# Substitutions in a minibinder against a PepSY-like protein

The target is a beta-lactamase-inhibitor-like PepSY-like domain-containing protein from Bacteroidota, or possibly one domain of it.

Target sequence: MKKISLIILLGVSTALTFSSFKTTIVKTSQHRRIEEVEYDTINFESTIVSGVKLGGPYGALLEKLGSPDSVRKEETPDAQNSDHFEIYLYGKDSFYVMDEIVSGFELKSTKFQLDNLGGLKVGDPIAKVKKMFPKSYKFRDIDEFNPSWITISVQFGSSDSFLEIYCENSKIKSITTVTDDEEEEE

Starting binder sequence: SRRRIRRKIASLEAAYEAYRALKRYYYQLYMEAGGGDEVLADIFQNIYIIQRRLRRLIQKLRAQL

Predicted starting complex, target first:
């Protein structure tokens, strides 16, 4: 995990945010949207990874995928929170469980597929993603310095949660669920 | 409350540009080290992730104007 690097970058962001008075000049043309970003959407509870349904009971992991290599419990500082957050590890792949419900995943190997999305999996060509998700593909994130790093973000409904399909060299390297709400507590 | 949203956008845009400058710095270090240093690549990838999240937040706020 790259927590040390993330902590350093967040610290820099905070300091630069406090000094943003030097950059408070608002360009008038930037207030008018020239192009509004629109993502393809998918349904969270219809998302199935090799028989394991998002939003379904965590027992499906054991039933469909077998015993995990390990289960990591993520301790929260708030002991009053009844949430039980666990990470079920299957080699390079992981599934997130919150309150006994499968809440997400990170797929990095070719072992698992997205059943209701044409069997989409790590190793598939980016062309498959473009065909399935043309709106999300149109607004893909291409790294400025390494253009072989491309991420296509598909939205779960109208939520702040996304299915991120990360590609290197035109092939899917990872498929991850993420939520953008981490900044709302500043 | 359009003024509050615009100020938030400007702040986030400044943060985005600061991360872009930081990414350029680490990319230069990565290339100077021969392009194989995994720690520098990890730092570069983390900045890439942060910029993507900032971009989505800025887009969401702009949609509210």
């Amino acid at each position: 995990m790259k927590k040390i690097s993330l902590i350093i970058l967040l610290g820099v962001s905070t300091a630069l945010t406090f000094s943003s008075f030097k950059t408070t000049i608002v360009k008038t043309s930037q207030h008018r949207r020239i192009e509004e970003v629109e993502y393809d959407t998918i349904n969270f509870e219809s998302t199935i990874v090799s028989g394991v349904k998002l939003g379904g009971p965590y027992g499906a992991l054991l039933e469909k995928l077998g015993s995990p290599d390990s289960v990591r419990k993520e301790e929260t500082p708030d002991a009053q929170n009844s949430d039980h957050f666990e990470i079920y590890l299957y080699g390079k792949d992981s599934f997130y469980v919150m309150d006994e419900i499968v809440s997400g995943f990170e797929l990095k190997s070719t072992k698992f597929q997205l059943d209701n999305l044409g069997g989409l999996k790590v190793g598939d060509p980016i062309a498959k993603v473009k065909k399935m998700f043309p709106k999300s593909y149109k607004f893909r994130d291409i790294d400025e310095f390494n253009p072989s790093w491309i991420t296509i973000s598909v939205q779960f409904g109208s939520s702040d949660s996304f299915l991120e399909i990360y590609c290197e060299n035109s092939k899917i390297k990872s498929i991850t669920t993420v939520t953008d709400d981490e900044e709302e507590e500043e | 409350s359009r003024r509050r949203i615009r100020r938030k956008i400007a702040s986030l845009e400044a943060a985005y540009e600061a991360y872009r400058a930081l990414k350029r710095y680490y990319y230069q270090l990565y290339m100077e080290a021969g392009g194989g240093d995994e720690v520098l690549a990890d730092i570069f990838q983390n900045i890439y992730i942060i910029q993507r999240r900032l971009r989505r937040l800025i887009q969401k706020l702009r949609a509210q104007l």

The binder has 65 residues and meets an acidic site with two helices. Helix 1 lies against the target loop carrying Asp143, Glu144 and Phe145. Helix 2 crosses target strands bearing Trp149, Thr151, Glu164 and Tyr166, and reaches Asp141 and Asp180 in nearby loops. All structures and effects described here are predictions, and none rests on a binding measurement.

## 1. Arginine 20 to lysine and arginine 55 to glutamate

Binder Arg20, on helix 1, forms a salt bridge with target Glu144, and Arg55, on helix 2, forms one with target Asp141. With both replaced, predicted affinity decreases. The mutant cannot be placed reliably on the target. Repulsion between the new glutamate and Asp141 is plausible, although either substitution could be responsible.

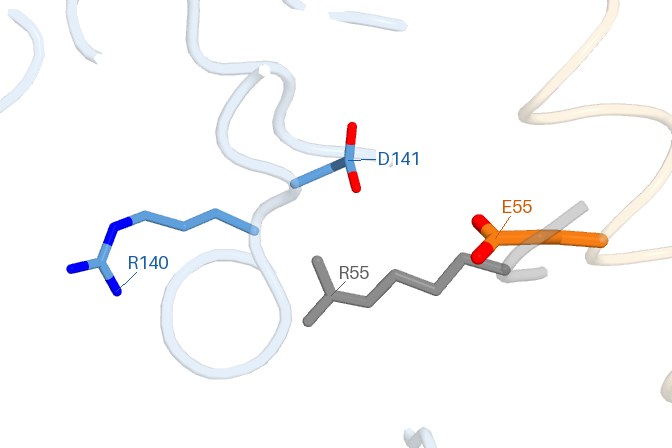
Arginine 55 to glutamate beside target Arg140 and Asp141, with the old side chain gray, the new one orange and target residues blue. These views use one predicted model apiece and draw its polar contacts as dashes; the text counts only contacts that most of the models share.

## 2. Tyrosine 27 to valine

Tyr27, on helix 1, rests against target Phe145. Valine is predicted to be deleterious. Its binding geometry is uncertain, but so short a side chain probably cannot reach the target ring.

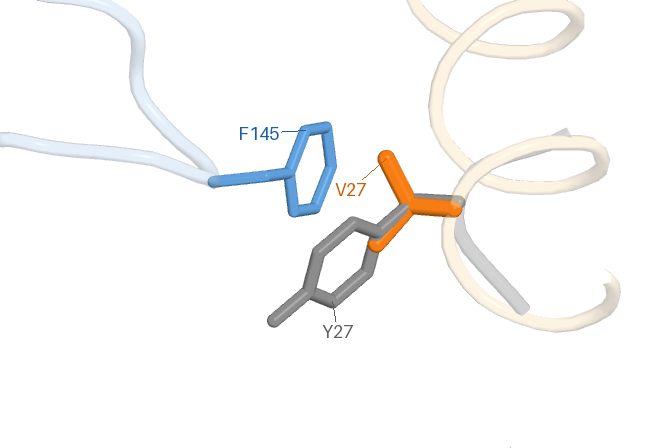
Tyrosine 27 to valine near target Phe145, with the mutant laid onto the earlier pose.

## 3. Lysine 23 to tyrosine and glutamine 45 to tyrosine

Binder Lys23 pairs with target Asp143 and touches Phe145, while binder Gln45 lies against target Trp149 and hydrogen-bonds to Tyr166. The two tyrosines are expected to reduce affinity greatly, so the starting design stands. No dependable pose emerges. Loss of a charge pair and crowding by the rings may both contribute.

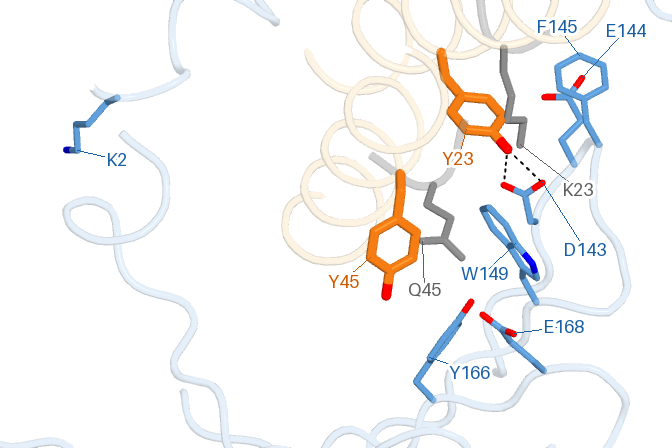
Lysine 23 and glutamine 45 to tyrosine, with target Asp143, Phe145, Trp149 and Tyr166.

## 4. Tyrosine 27 to phenylalanine and phenylalanine 44 to isoleucine

Binder Tyr27 and Phe44 both touch target Phe145, and Phe44, on helix 2, also meets target Asp143 and Trp149. Predicted affinity increases, making this the best design so far. In a shifted pose, Phe27 contacts target Phe145 and Asn146, while Ile44 keeps only Trp149. The smaller isoleucine may let the helices settle against the loop, but its effect is not isolated.

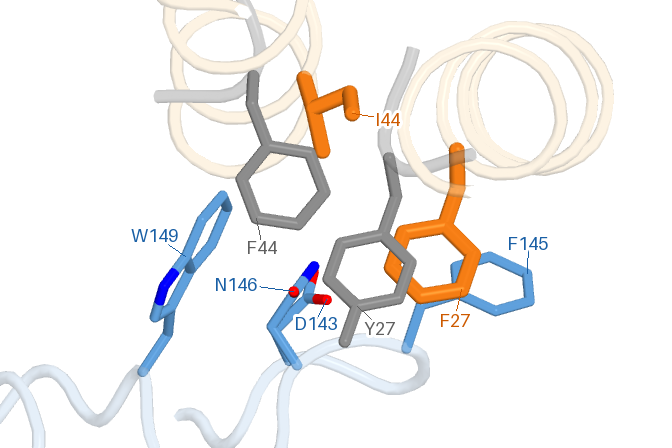
Tyrosine 27 to phenylalanine and phenylalanine 44 to isoleucine, with target Asp143, Phe145, Asn146 and Trp149.

## 5. Glutamate 13 to arginine

Glu13, on helix 1, only grazes target Ser29. Arginine is predicted to be strongly deleterious. The mutant has no reliable pose, and that marginal contact does not explain so large a loss.

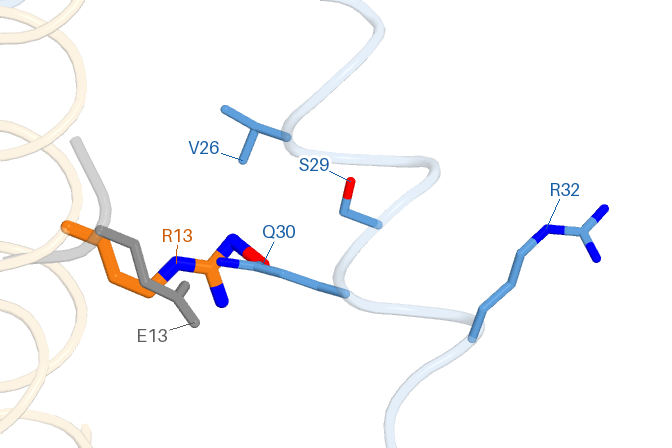
Glutamate 13 to arginine, with target Val26, Ser29, Gln30 and Arg32.

## 6. Leucine 57 to arginine

Leu57, on helix 2, lies against target Glu182. The substitution is expected to enhance affinity and is carried forward. Arg57 only brushes target Asp181 and Glu183, but the binder moves, and its Arg53 gains a salt bridge to target Glu164 and contact with Val178. A positive charge probably suits this acidic stretch better than leucine does.

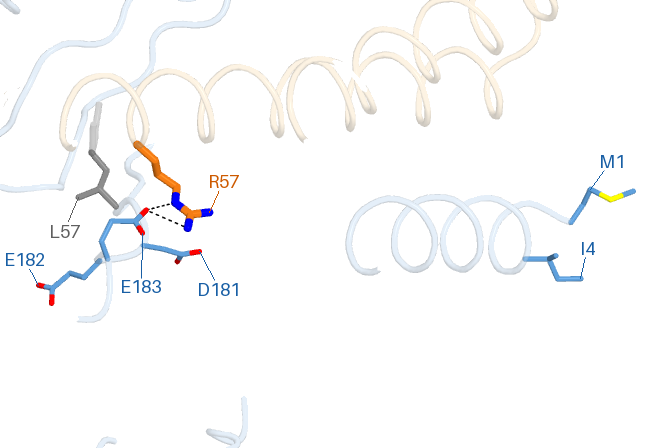
Leucine 57 to arginine, with target Asp181, Glu182 and Glu183.

## 7. Leucine 12 to lysine and arginine 52 to lysine

Binder Leu12 has no lasting contact, whereas Arg52 touches target Asp141, hydrogen-bonds to Thr151 and pairs with Glu164. Predicted affinity decreases relative to the best design so far. Lys12 skims target Glu183, and Lys52 keeps the salt bridge but loses the hydrogen bond. Arginine's broader head may serve both partners better, although position 12 could also matter.

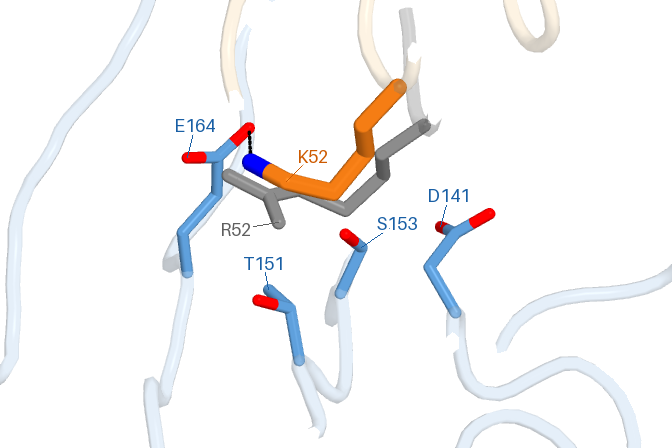
Arginine 52 to lysine, with target Asp141, Thr151, Ser153 and Glu164.

## 8. Phenylalanine 27 to tyrosine and alanine 41 to histidine

Binder Phe27 sits against target Phe145, and Ala41, on helix 2, scarcely reaches target Trp149. The pair is predicted to be beneficial, and both are kept. The restored Tyr27 hydrogen-bonds to the target backbone at Phe145 and also touches Asn146 and Trp149. His41 lies against Trp149 and hydrogen-bonds to target Tyr166 and Glu168. Both rings combine packing with polar bonding, which probably suits this mixed surface.

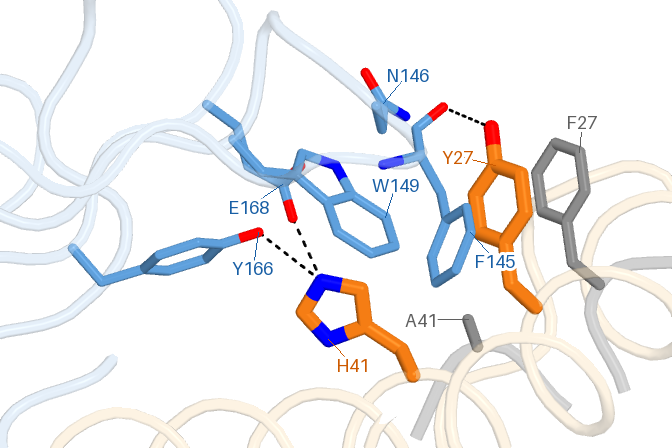
Phenylalanine 27 to tyrosine and alanine 41 to histidine, with target Phe145, Trp149, Tyr166 and Glu168.

## 9. Tyrosine 27 to tryptophan and arginine 55 to lysine

Binder Tyr27 engages target Phe145, Asn146 and Trp149, while Arg55 pairs with target Asp141. Together the substitutions are expected to reduce affinity, and neither is retained. Lys55 preserves the salt bridge, but Trp27 touches only Phe145 and lacks the backbone hydrogen bond. This suggests, without proving, that the cost lies at position 27.

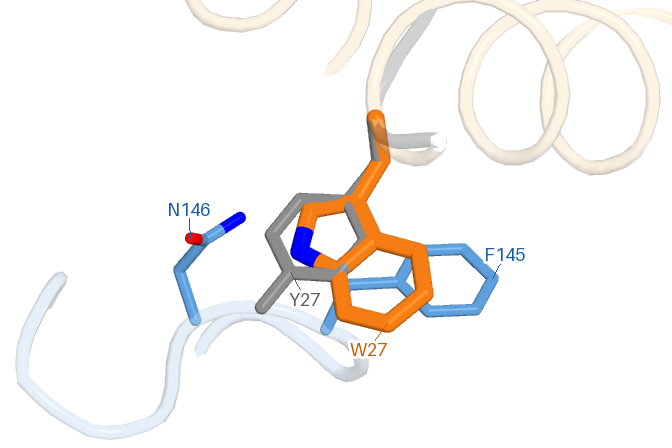
Tyrosine 27 to tryptophan near target Phe145 and Asn146, with the old binder laid onto the new pose.

## 10. Arginine 4 to glutamate

Arg4, early in helix 1, has no persistent target partner. Reversing its charge is predicted to be neutral, leaving the best design so far in place. Glu4 also finds no partner, which probably explains the tolerance.

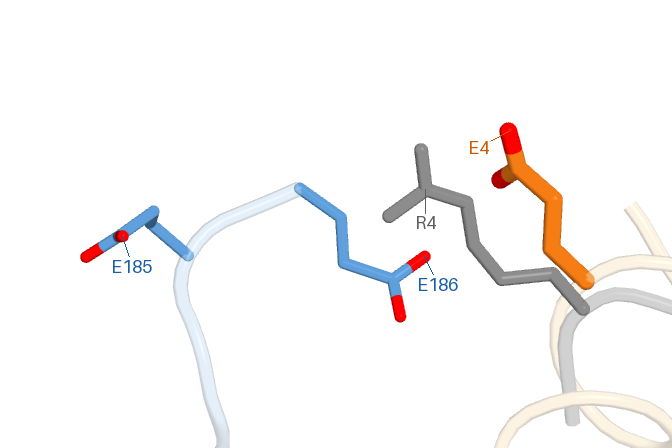
Arginine 4 to glutamate, with target Glu185 and Glu186.

## 11. Arginine 24 to histidine and asparagine 46 to glutamine

Binder Arg24 leans on target Phe145, while Asn46, on helix 2, makes no stable contact. Predicted affinity is essentially unchanged, and the mutant is set aside. His24 still meets Phe145 and Gln46 stays free, so position 24 seems to supply packing more than charge.

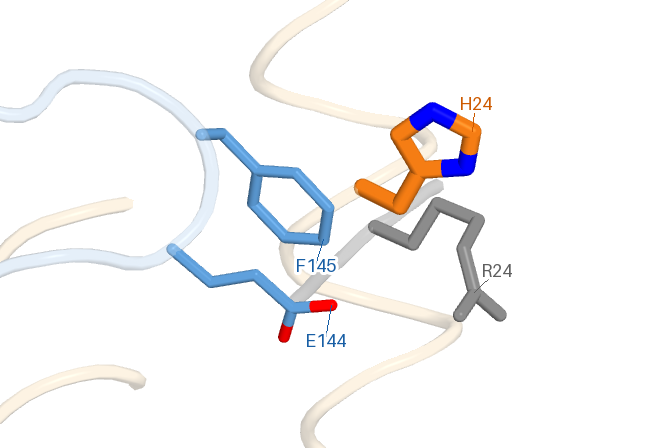
Arginine 24 to histidine, with target Glu144 and Phe145.

## 12. Arginine 53 to phenylalanine and arginine 56 to lysine

On helix 2, Arg53 touches target Val178 and Asp180. Arg56 lies against target Tyr39 and Phe162 and pairs with both Glu164 and Asp180. The mutant is predicted to be deleterious. Phe53 packs more widely, reaching target Ile4, Phe162 and Thr179, but Lys56 loses the bridge to Asp180. The added packing may not repay weaker charge pairing in this acidic patch.

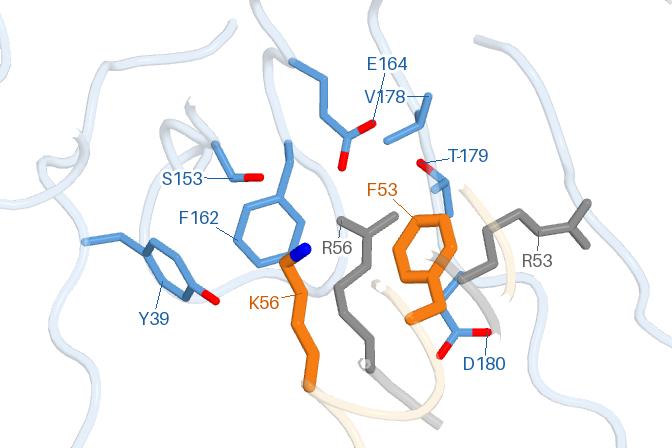
Arginine 53 to phenylalanine and arginine 56 to lysine, with target Tyr39, Phe162, Glu164, Val178 and Asp180.

## 13. Serine 11 to tryptophan

Ser11, on helix 1, makes no consistent target contact. Tryptophan is predicted to be neutral and is not adopted. It too stays unengaged, so its large ring presumably adds little to the interface.

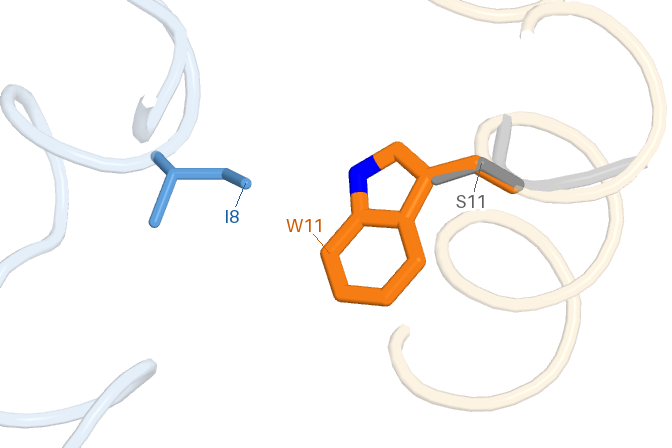
Serine 11 to tryptophan and target Ile8, with the old binder laid onto the new pose.

## 14. Histidine 41 to tryptophan

Binder His41 touches target Trp149 and hydrogen-bonds to Tyr166 and Glu168. Predicted affinity decreases sharply, so histidine stays. Trp41 meets target Asn146 and Trp149 but makes neither hydrogen bond, and binder Tyr27 loses its backbone bond and its contacts with those same two residues. The larger ring appears to displace its neighbor as well as giving up polar partners.

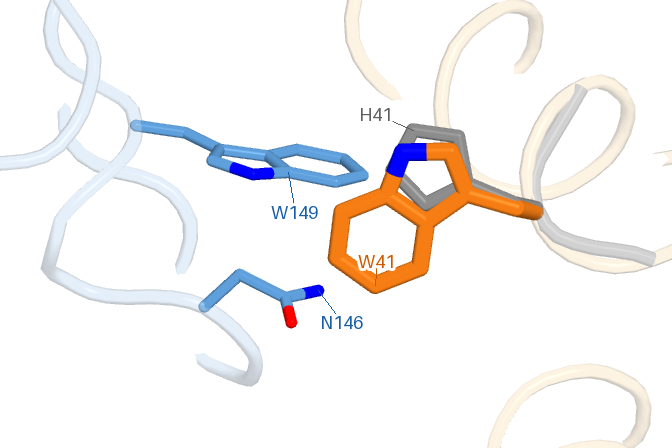
Histidine 41 to tryptophan near target Asn146 and Trp149, with the old binder laid onto the new pose.

## 15. Tyrosine 48 to arginine

Tyr48, midway along helix 2, lies against target Asp141 and Asp143 and hydrogen-bonds to their backbones and that of Trp149. Arginine is expected to enhance affinity and is kept. Arg48 forms salt bridges with both aspartates, retains the backbone bonds to Asp141 and Trp149, and bonds to target Thr151. It probably gains by adding complementary charge while remaining a versatile hydrogen-bond donor.

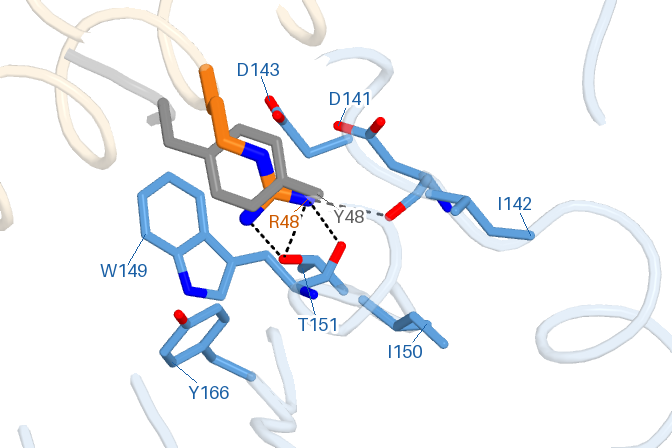
Tyrosine 48 to arginine, with target Asp141, Asp143, Trp149 and Thr151.

## What the predictions favor

Mutant 15 is the best design overall, with predicted affinity far above that of the start. It carries His41, Ile44, Arg48 and Arg57 as substitutions, and position 27 has returned to tyrosine.

Final binder sequence: SRRRIRRKIASLEAAYEAYRALKRYYYQLYMEAGGGDEVLHDIIQNIRIIQRRLRRRIQKLRAQL

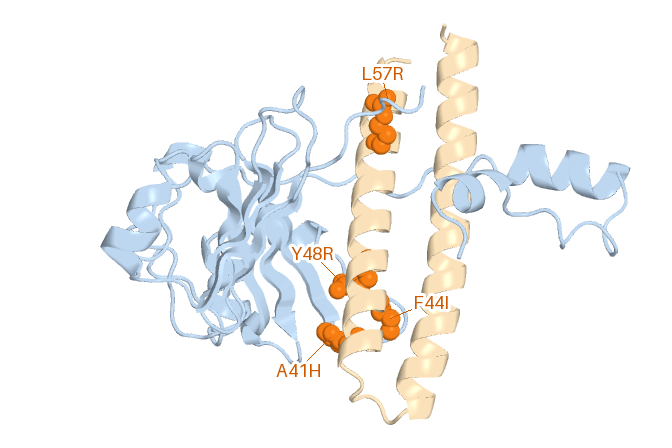
The final complex, with the target pale blue, the binder pale orange and side chains that differ from the start as orange spheres.

The predictions favor arginines along helix 2, facing the target's carboxylates. In the final model, binder Arg48 pairs with target Asp141 and Asp143, Arg52 with Asp141 and Glu164, Arg53 with Asp180, Arg56 with Glu164 and Asp180, and Arg57 with Glu183. Around target Phe145, Trp149 and Tyr166, the preferred binder residues are hydrogen-bonding rings, Tyr27 and His41, beside the compact, hydrophobic Ile44. Binder positions 4, 11, 24 and 46 tolerate the substitutions tried.

The predictions disfavor valine at binder position 27 and tryptophan at 41, and arginine at 13 shows that positive charge does not help everywhere. With less certainty, because the substitutions come in pairs, they also argue against tryptophan at 27, tyrosines at 23 and 45, glutamate at 55, phenylalanine at 53, and lysine in place of the arginines at 52 and 56 that hold several partners at once.